Substitutions in a minibinder against a Verrucomicrobiota carrier domain

The target was a carrier domain-containing protein from Verrucomicrobiota, possibly one domain of a longer chain. Its binding site combined helical surface with neighbouring loops and offered hydrophobic side chains interspersed with polar and charged ones.

Target sequence: MTTPTKGKTETVRRLILATLPEATGDNPPIFGAGAPLDSLGLVNFLADLEYRLTEELGREIVLASDRAMSQGRSPFRDVASLTDYIVELLAE

Starting binder, 88 residues: SNEERFREMFLELQKILLEAIEKIAELIEEKGVDDEEIKKMFEKVKEFYEMFKELYESGDESFASLFAALLRLMLKLMRKLRRKIESQ

Here is the predicted structure of the unmutated complex.
Amino acid sequence: MTTPTKGKTETVRRLILATLPEATGDNPPIFGAGAPLDSLGLVNFLADLEYRLTEELGREIVLASDRAMSQGRSPFRDVASLTDYIVELLAE
Amino acid sequence: SNEERFREMFLELQKILLEAIEKIAELIEEKGVDDEEIKKMFEKVKEFYEMFKELYESGDESFASLFAALLRLMLKLMRKLRRKIESQ
Repeated sequence: MTTPTKGKTETVRRLILATLPEATGDNPPIFGAGAPLDSLGLVNFLADLEYRLTEELGREIVLASDRAMSQGRSPFRDVASLTDYIVELLAE
Repeated sequence: SNEERFREMFLELQKILLEAIEKIAELIEEKGVDDEEIKKMFEKVKEFYEMFKELYESGDESFASLFAALLRLMLKLMRKLRRKIESQ
């Protein structure tokens, strides 16, 4: 039985921050105005994060999902948005 | 409106993809990458990008699935490209 969403949220957030170590604050930006990554950096970051998630969770995690376009906002702008997106991807 | 929100999201993601494609092209040239598989993957990425735009403009909802396929291929390309550059 999978753990409650709160446990998954904390794990995902930790792995995102481990992949973006220069990030600081409650909701660090990832991409966009005032954020540390340009488009190529974002692609590299997502590739690294996908690997870390797969290793930690023991299942293949595919971040490249059409679900990214489902909300009318980019999930890649900040840590909170990306965390929520990945948690939703992990839900079955 | 929902149409305006999806258009804004499309434009943002389109910009991310195009800028990444431009920077990948620059990286391949700058590092003198001479790997046929990498070059073929990059050509497919560019092809998927044009199809993504065409599907969106035609109102075909499958642009979201194509976005997913494009991003997946781009992530694979970047992993291979980084390993190739490290080996040179």

All structures came from a model, and all binding effects were predicted from them rather than measured.

The binder engaged the site mainly through its first and third helices. Helix 1 ran past target Phe31, Asp38 to Leu42, and Met69 to Arg77. Helix 3 lay against target Ala64 to Met69 and the helix bearing Leu40, Val43 and Ala47. Each candidate carried one substitution in the binder and was compared with the reference, the best design up to that point.

Per the model, Glu12 to Met probably lowered affinity for the target sharply. In helix 1, Glu12 had formed a salt bridge with target Arg77, which uncharged methionine cannot make. The candidate yielded no reliable bound structure, suggesting that the starting interface depended on this charge pair.

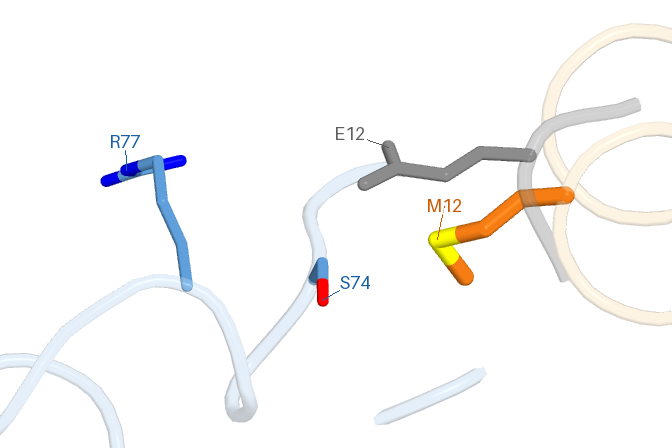
Glu12 to Met near target Ser74 and Arg77, with the old side chain in gray, the new one in orange and target residues in blue. These views use one predicted model apiece and draw its polar contacts as dashes; the text goes by what most predictions agree on, which may be fewer bonds.

Our calculations indicated that Ala64 to Leu, in helix 3, disfavored complex formation. Both side chains touched target Met69. Although binder Ser65 gained a hydrogen bond to target Asp66, helix 1 lost contacts with target Leu42, Met69 and Arg73. The added bulk may have shifted how the binder sat.

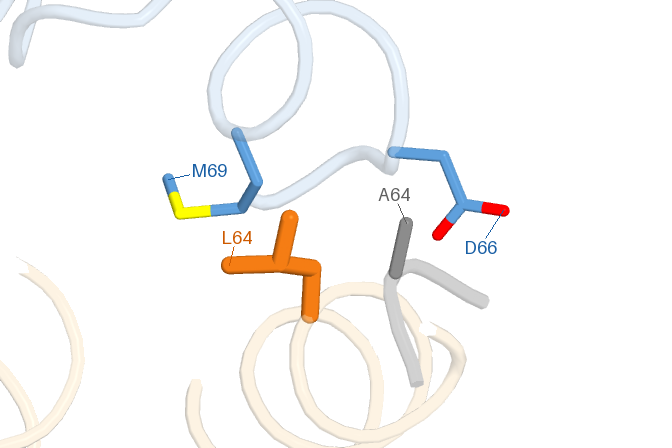
Ala64 to Leu beside target Asp66 and Met69.

The Arg82 to Tyr variant was predicted to bind the target much worse. Arginine, late in helix 3, had paired with target Asp48, whereas tyrosine rested against target Leu40 and Asn44. The salt bridge from binder Lys23 to target Asp38 also disappeared. New packing apparently could not repay the lost charge pairing.

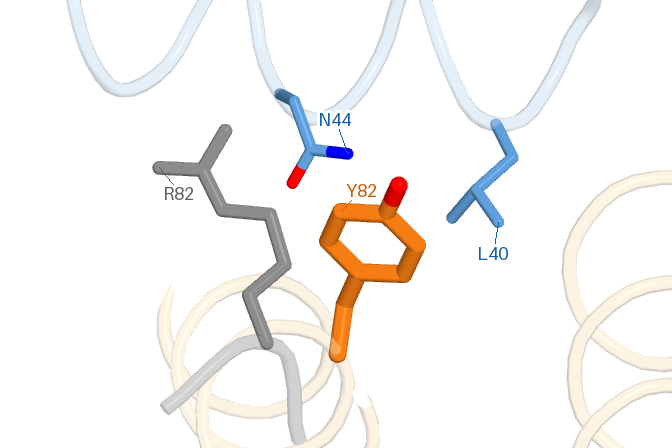
Arg82 to Tyr near target Leu40 and Asn44, with the old binder laid onto the new pose.

The Glu19 to Asn variant showed greatly reduced predicted binding. From helix 1, Glu19 had hydrogen-bonded to target Ser39. Asparagine is shorter and neutral, so it may have lacked the necessary reach or charge, but the model could not place this candidate with confidence.

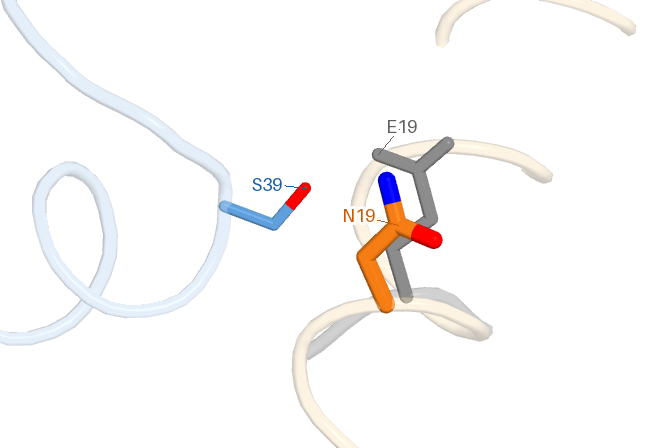
Glu19 to Asn beside target Ser39.

According to the model, Ala20 to Met probably weakened affinity substantially. The small helix 1 alanine had sat against target Ser39, and methionine extended to target Leu42 and Val43 as well. Meanwhile, binder Lys23 lost its salt bridge and binder Ile24 left target Leu40. Enlarging a snug residue seemed to disturb its neighbours.

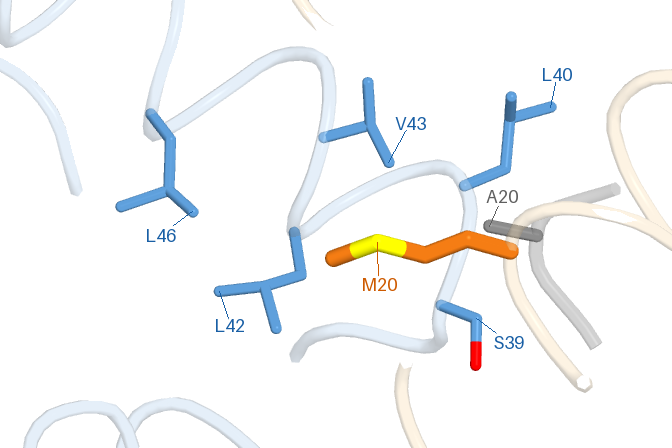
Ala20 to Met among target Ser39, Leu40, Leu42, Val43 and Leu46.

Our calculations indicated that Glu12 to Ser strongly disfavored complex formation. Serine is polar, but short and uncharged, making it a poor stand-in for glutamate opposite target Arg77. No dependable binding geometry emerged.

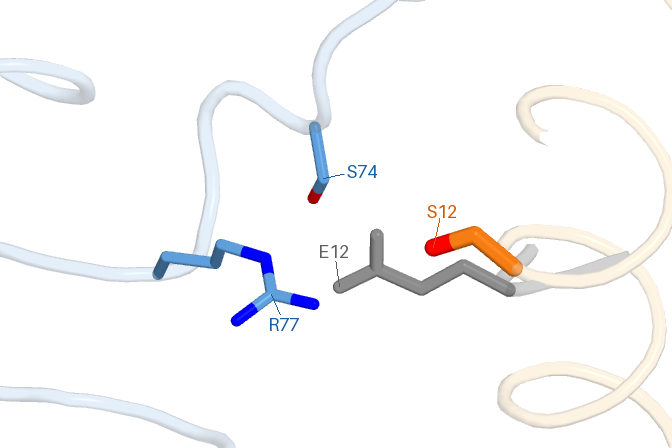
Glu12 to Ser near target Ser74 and Arg77, with the variant laid onto the earlier design's pose.

The Met78 to Gln variant was predicted to bind worse. In helix 3, methionine had lain across target Leu40 and Val43. Glutamine kept those contacts and added a hydrogen bond to target Asn44. Placing an amide against hydrophobic side chains carries a desolvation cost, which may have outweighed the new bond.

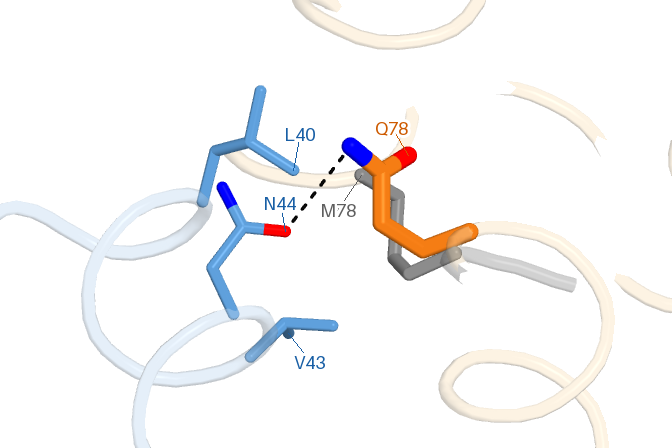
Met78 to Gln beside target Leu40, Val43 and Asn44.

The Phe10 to Trp variant showed reduced binding in the model. This helix 1 phenylalanine had made no consistent contact with the target. Tryptophan reached target Met69, but binder Phe63 lost its hold on that residue, and other contacts with target Leu40 and Val43 fell away. The larger ring perhaps displaced existing packing.

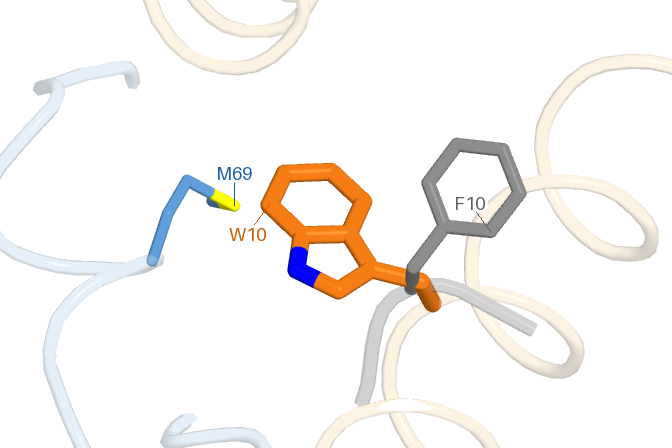
Phe10 to Trp beside target Met69.

Per the model, Glu12 to Gln probably caused a large drop in affinity, and it left the bound arrangement uncertain. Glutamine nearly matches glutamate in shape, so the result pointed to the negative charge facing target Arg77 as the important feature in this reference.

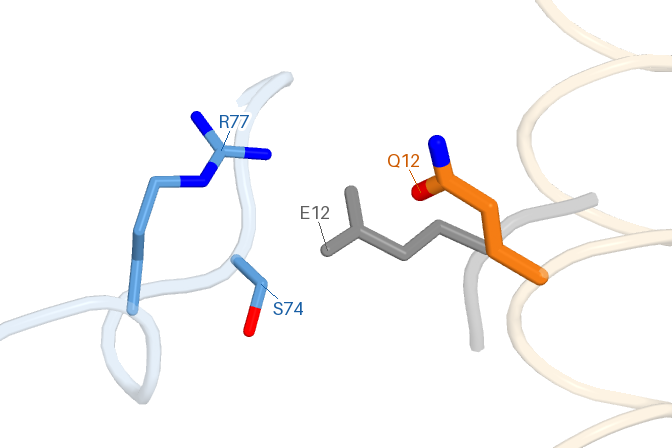
Glu12 to Gln near target Ser74 and Arg77.

Our calculations indicated that Ala20 to Asn heavily disfavored complex formation. Where alanine had simply touched target Ser39, asparagine hydrogen-bonded to its backbone and met target Leu40 and Val43. However, binder Lys23 lost its salt bridge, and binder Met9 parted from target Met69 and Arg73. Crowding, now with a polar group beside hydrophobic residues, was a plausible cause.

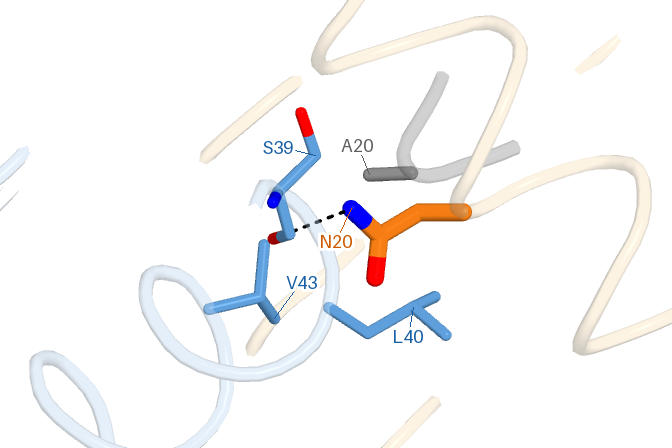
Ala20 to Asn beside target Ser39, Leu40 and Val43.

The Ala20 to Ile variant was computed to bind worse. Isoleucine retained the contact with target Ser39 and added target Val43, but binder Glu12 and Glu19 both lost their polar interactions. All three larger residues at position 20 had gained contacts locally while sacrificing others, consistent with a space best suited to a small side chain.

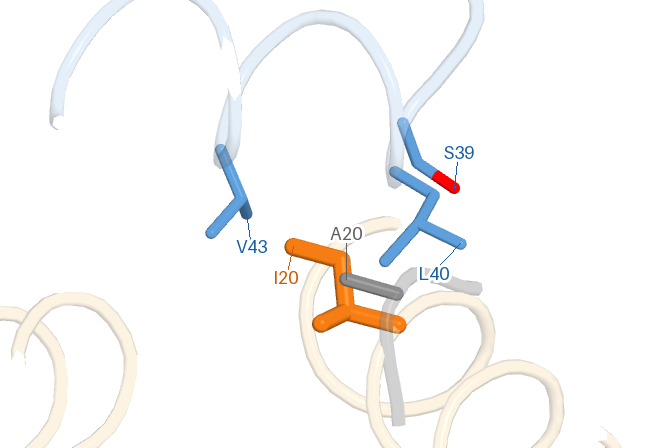
Ala20 to Ile beside target Ser39, Leu40 and Val43.

The Leu75 to Pro variant showed much weaker predicted binding. Leucine had nestled among target Val43, Leu46 and Ala47. Proline no longer reached Leu46, and binder Phe67, Ala68 and Met78 each lost a contact. Because proline lacks a backbone amide hydrogen, it may have distorted helix 3 as well as reducing hydrophobic coverage.

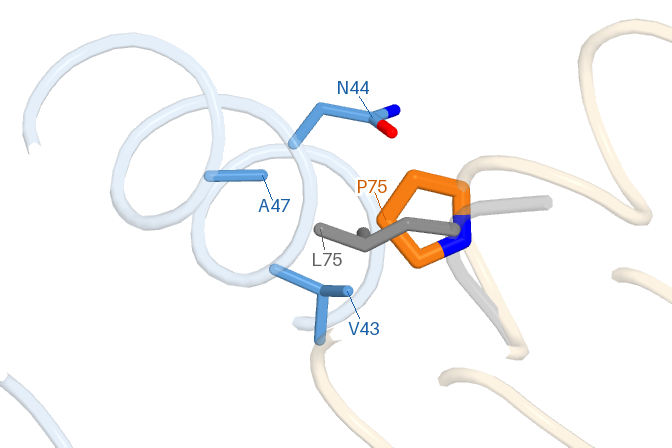
Leu75 to Pro near target Val43, Asn44 and Ala47, with the old binder laid onto the new pose.

Per the model, Leu13 to Tyr probably boosted affinity greatly. From helix 1, leucine had touched target Met69 and Phe76. Tyrosine kept both, extended its packing to target Ala68 and Ser74, and hydrogen-bonded to Ser74 and the Ala68 backbone. Binder Leu71 also gained contact with target Phe76. A hydrophobic ring tipped with a hydroxyl seemed to suit this mixed pocket, adding polar bonds while preserving the original packing. This candidate became the reference.

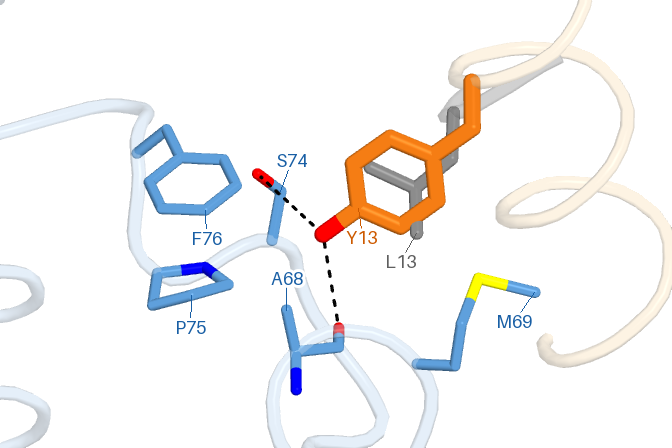
Leu13 to Tyr among target Ala68, Met69, Ser74, Pro75 and Phe76.

Our calculations indicated that Arg72 to Asn, in helix 3, favored complex formation. Arginine had leaned on target Val62, while asparagine only grazed target Val62 and Ala64. These contacts did not explain the gain. Asn72 was carried forward with Tyr13 in the new reference.

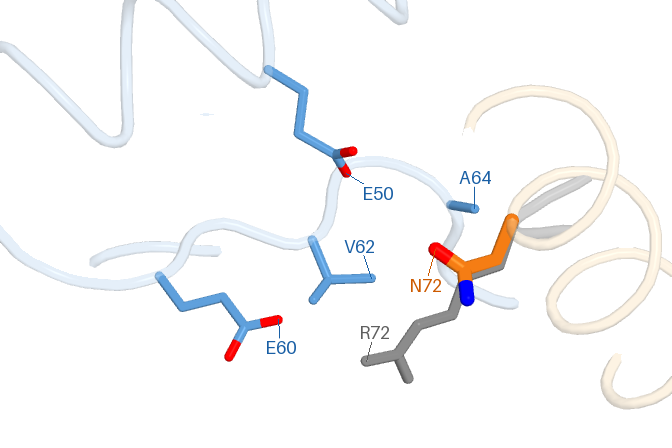
Arg72 to Asn near target Glu50, Glu60, Val62 and Ala64.

The Met78 to Leu variant was predicted to bind far worse. Leucine still met target Leu40 and Val43 and added Asn44, while binder Arg79 gained a hydrogen bond to the backbone of target Ala47. Nothing in those contacts accounted for the decline, although branched leucine may fit this surface less well than flexible methionine.

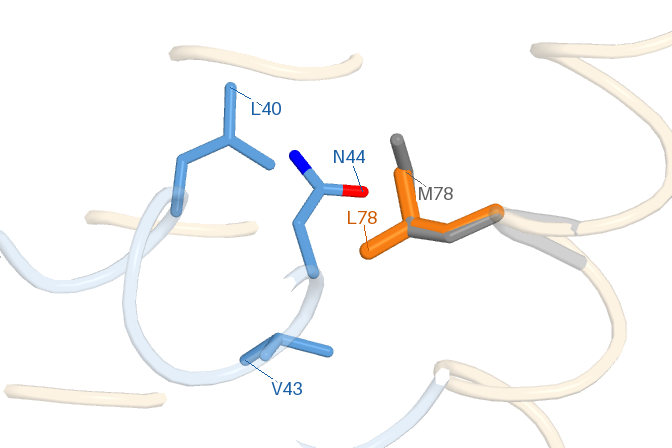
Met78 to Leu beside target Leu40, Val43 and Asn44.

The Met9 to Ala variant showed essentially unchanged predicted binding. The helix 1 methionine had rested on target Arg73 and Ser74, whereas alanine touched target Met69. A long side chain appeared dispensable here, but with no clear gain the reference kept Met9.

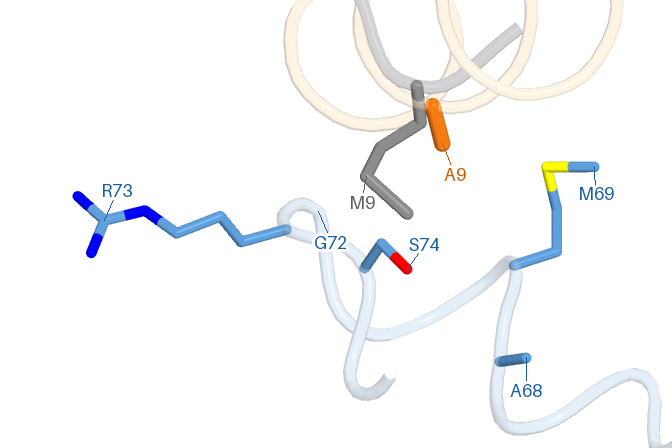
Met9 to Ala near target Ala68, Met69, Gly72, Arg73 and Ser74.

In the model, Ile24 to Met probably raised affinity. Both residues contacted target Leu40 from helix 1. With methionine, binder Arg5, Lys23 and Met78 gained packing on target Gly72, Asp38 and Asn44, respectively, although binder Ile16 left target Leu42 and binder Arg79 lost its salt bridge to target Glu50. The unbranched side chain may have let the binder settle more comfortably around Leu40. Met24 joined Tyr13 and Asn72 in the reference.

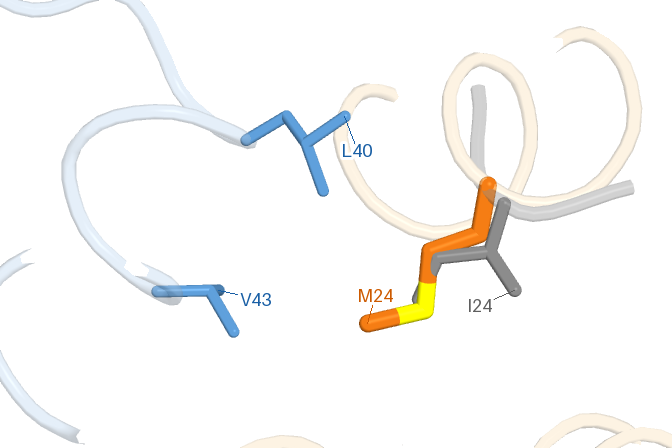
Ile24 to Met beside target Leu40 and Val43.

Our calculations indicated that Met78 to Leu, tried in this updated reference, disfavored complex formation. Both side chains touched target Leu40, Val43 and Asn44. Binder Arg79 exchanged packing on target Tyr51 for polar bonds to target Ala47 and Glu50. The contacts again offered no clear cause, but the preference for methionine had held in both settings.

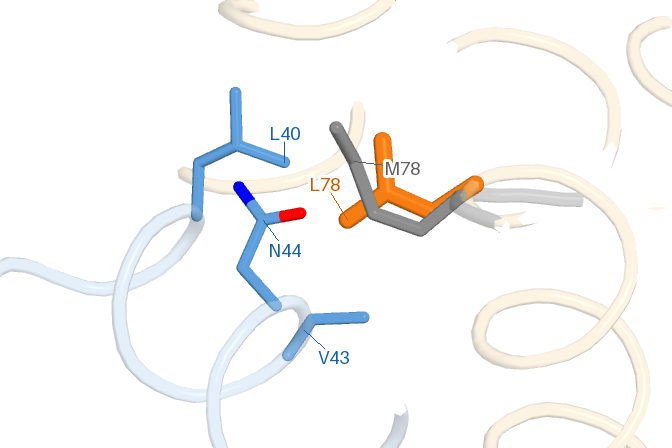
Met78 to Leu in the Met24 design, beside target Leu40, Val43 and Asn44.

The Glu12 to Met variant of the current reference was predicted to bind about equally well, and Glu12 was retained. Methionine gave up the salt bridge to target Arg77 and lay against target Ser74, which binder Met9 no longer touched. The same substitution had been severely damaging in the starting design. The intervening changes, perhaps the added anchoring by Tyr13, seemed to have made the salt bridge less necessary.

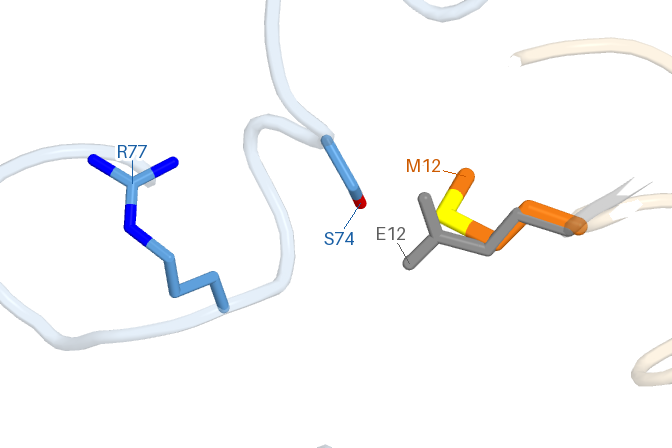
Glu12 to Met in the design carrying Tyr13, Met24 and Asn72, near target Ser74 and Arg77.

The best design combined Leu13 to Tyr, Ile24 to Met and Arg72 to Asn. It was predicted to bind far better than the starting binder, with a confidently modelled interface.

Final binder: SNEERFREMFLEYQKILLEAIEKMAELIEEKGVDDEEIKKMFEKVKEFYEMFKELYESGDESFASLFAALLNLMLKLMRKLRRKIESQ

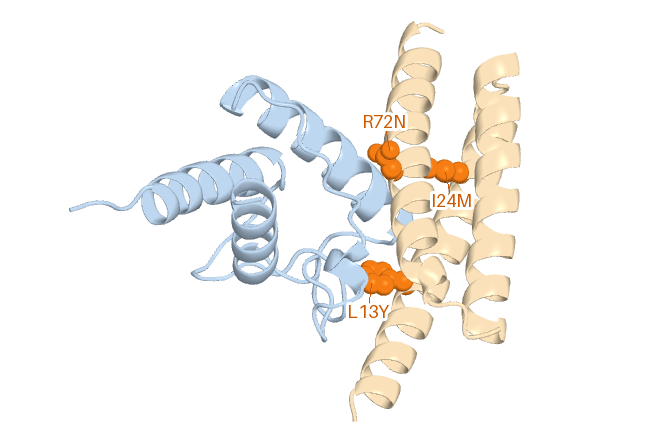
The whole final complex, with the target in pale blue, the binder in pale orange and the side chains that differ from the start as orange spheres.

For this target, the predictions favored a hydrophobic core with well-placed polar partners. Binder position 13 did best with tyrosine, which could pack against target Met69 and Phe76 while bonding to Ser74 and the Ala68 backbone. The target surface around Leu40 and Val43 favored flexible methionines at binder positions 24 and 78, alongside Leu75 in an unbroken helix. Small alanines were preferred at binder positions 20 and 64, and asparagine outperformed arginine at 72 for unclear reasons.

Among polar contacts, the predictions favored binder Glu19 facing target Ser39 and binder Arg82 facing target Asp48. Binder Glu12, opposite target Arg77, mattered greatly at first but tolerated methionine in the improved design. The changes to avoid were added bulk at binder positions 10, 20 and 64, proline at 75, glutamine or leucine at 78, and the loss of charged partners while the interface still relied on them. Extra contacts at a substituted residue were often not enough, especially when its neighbours lost theirs.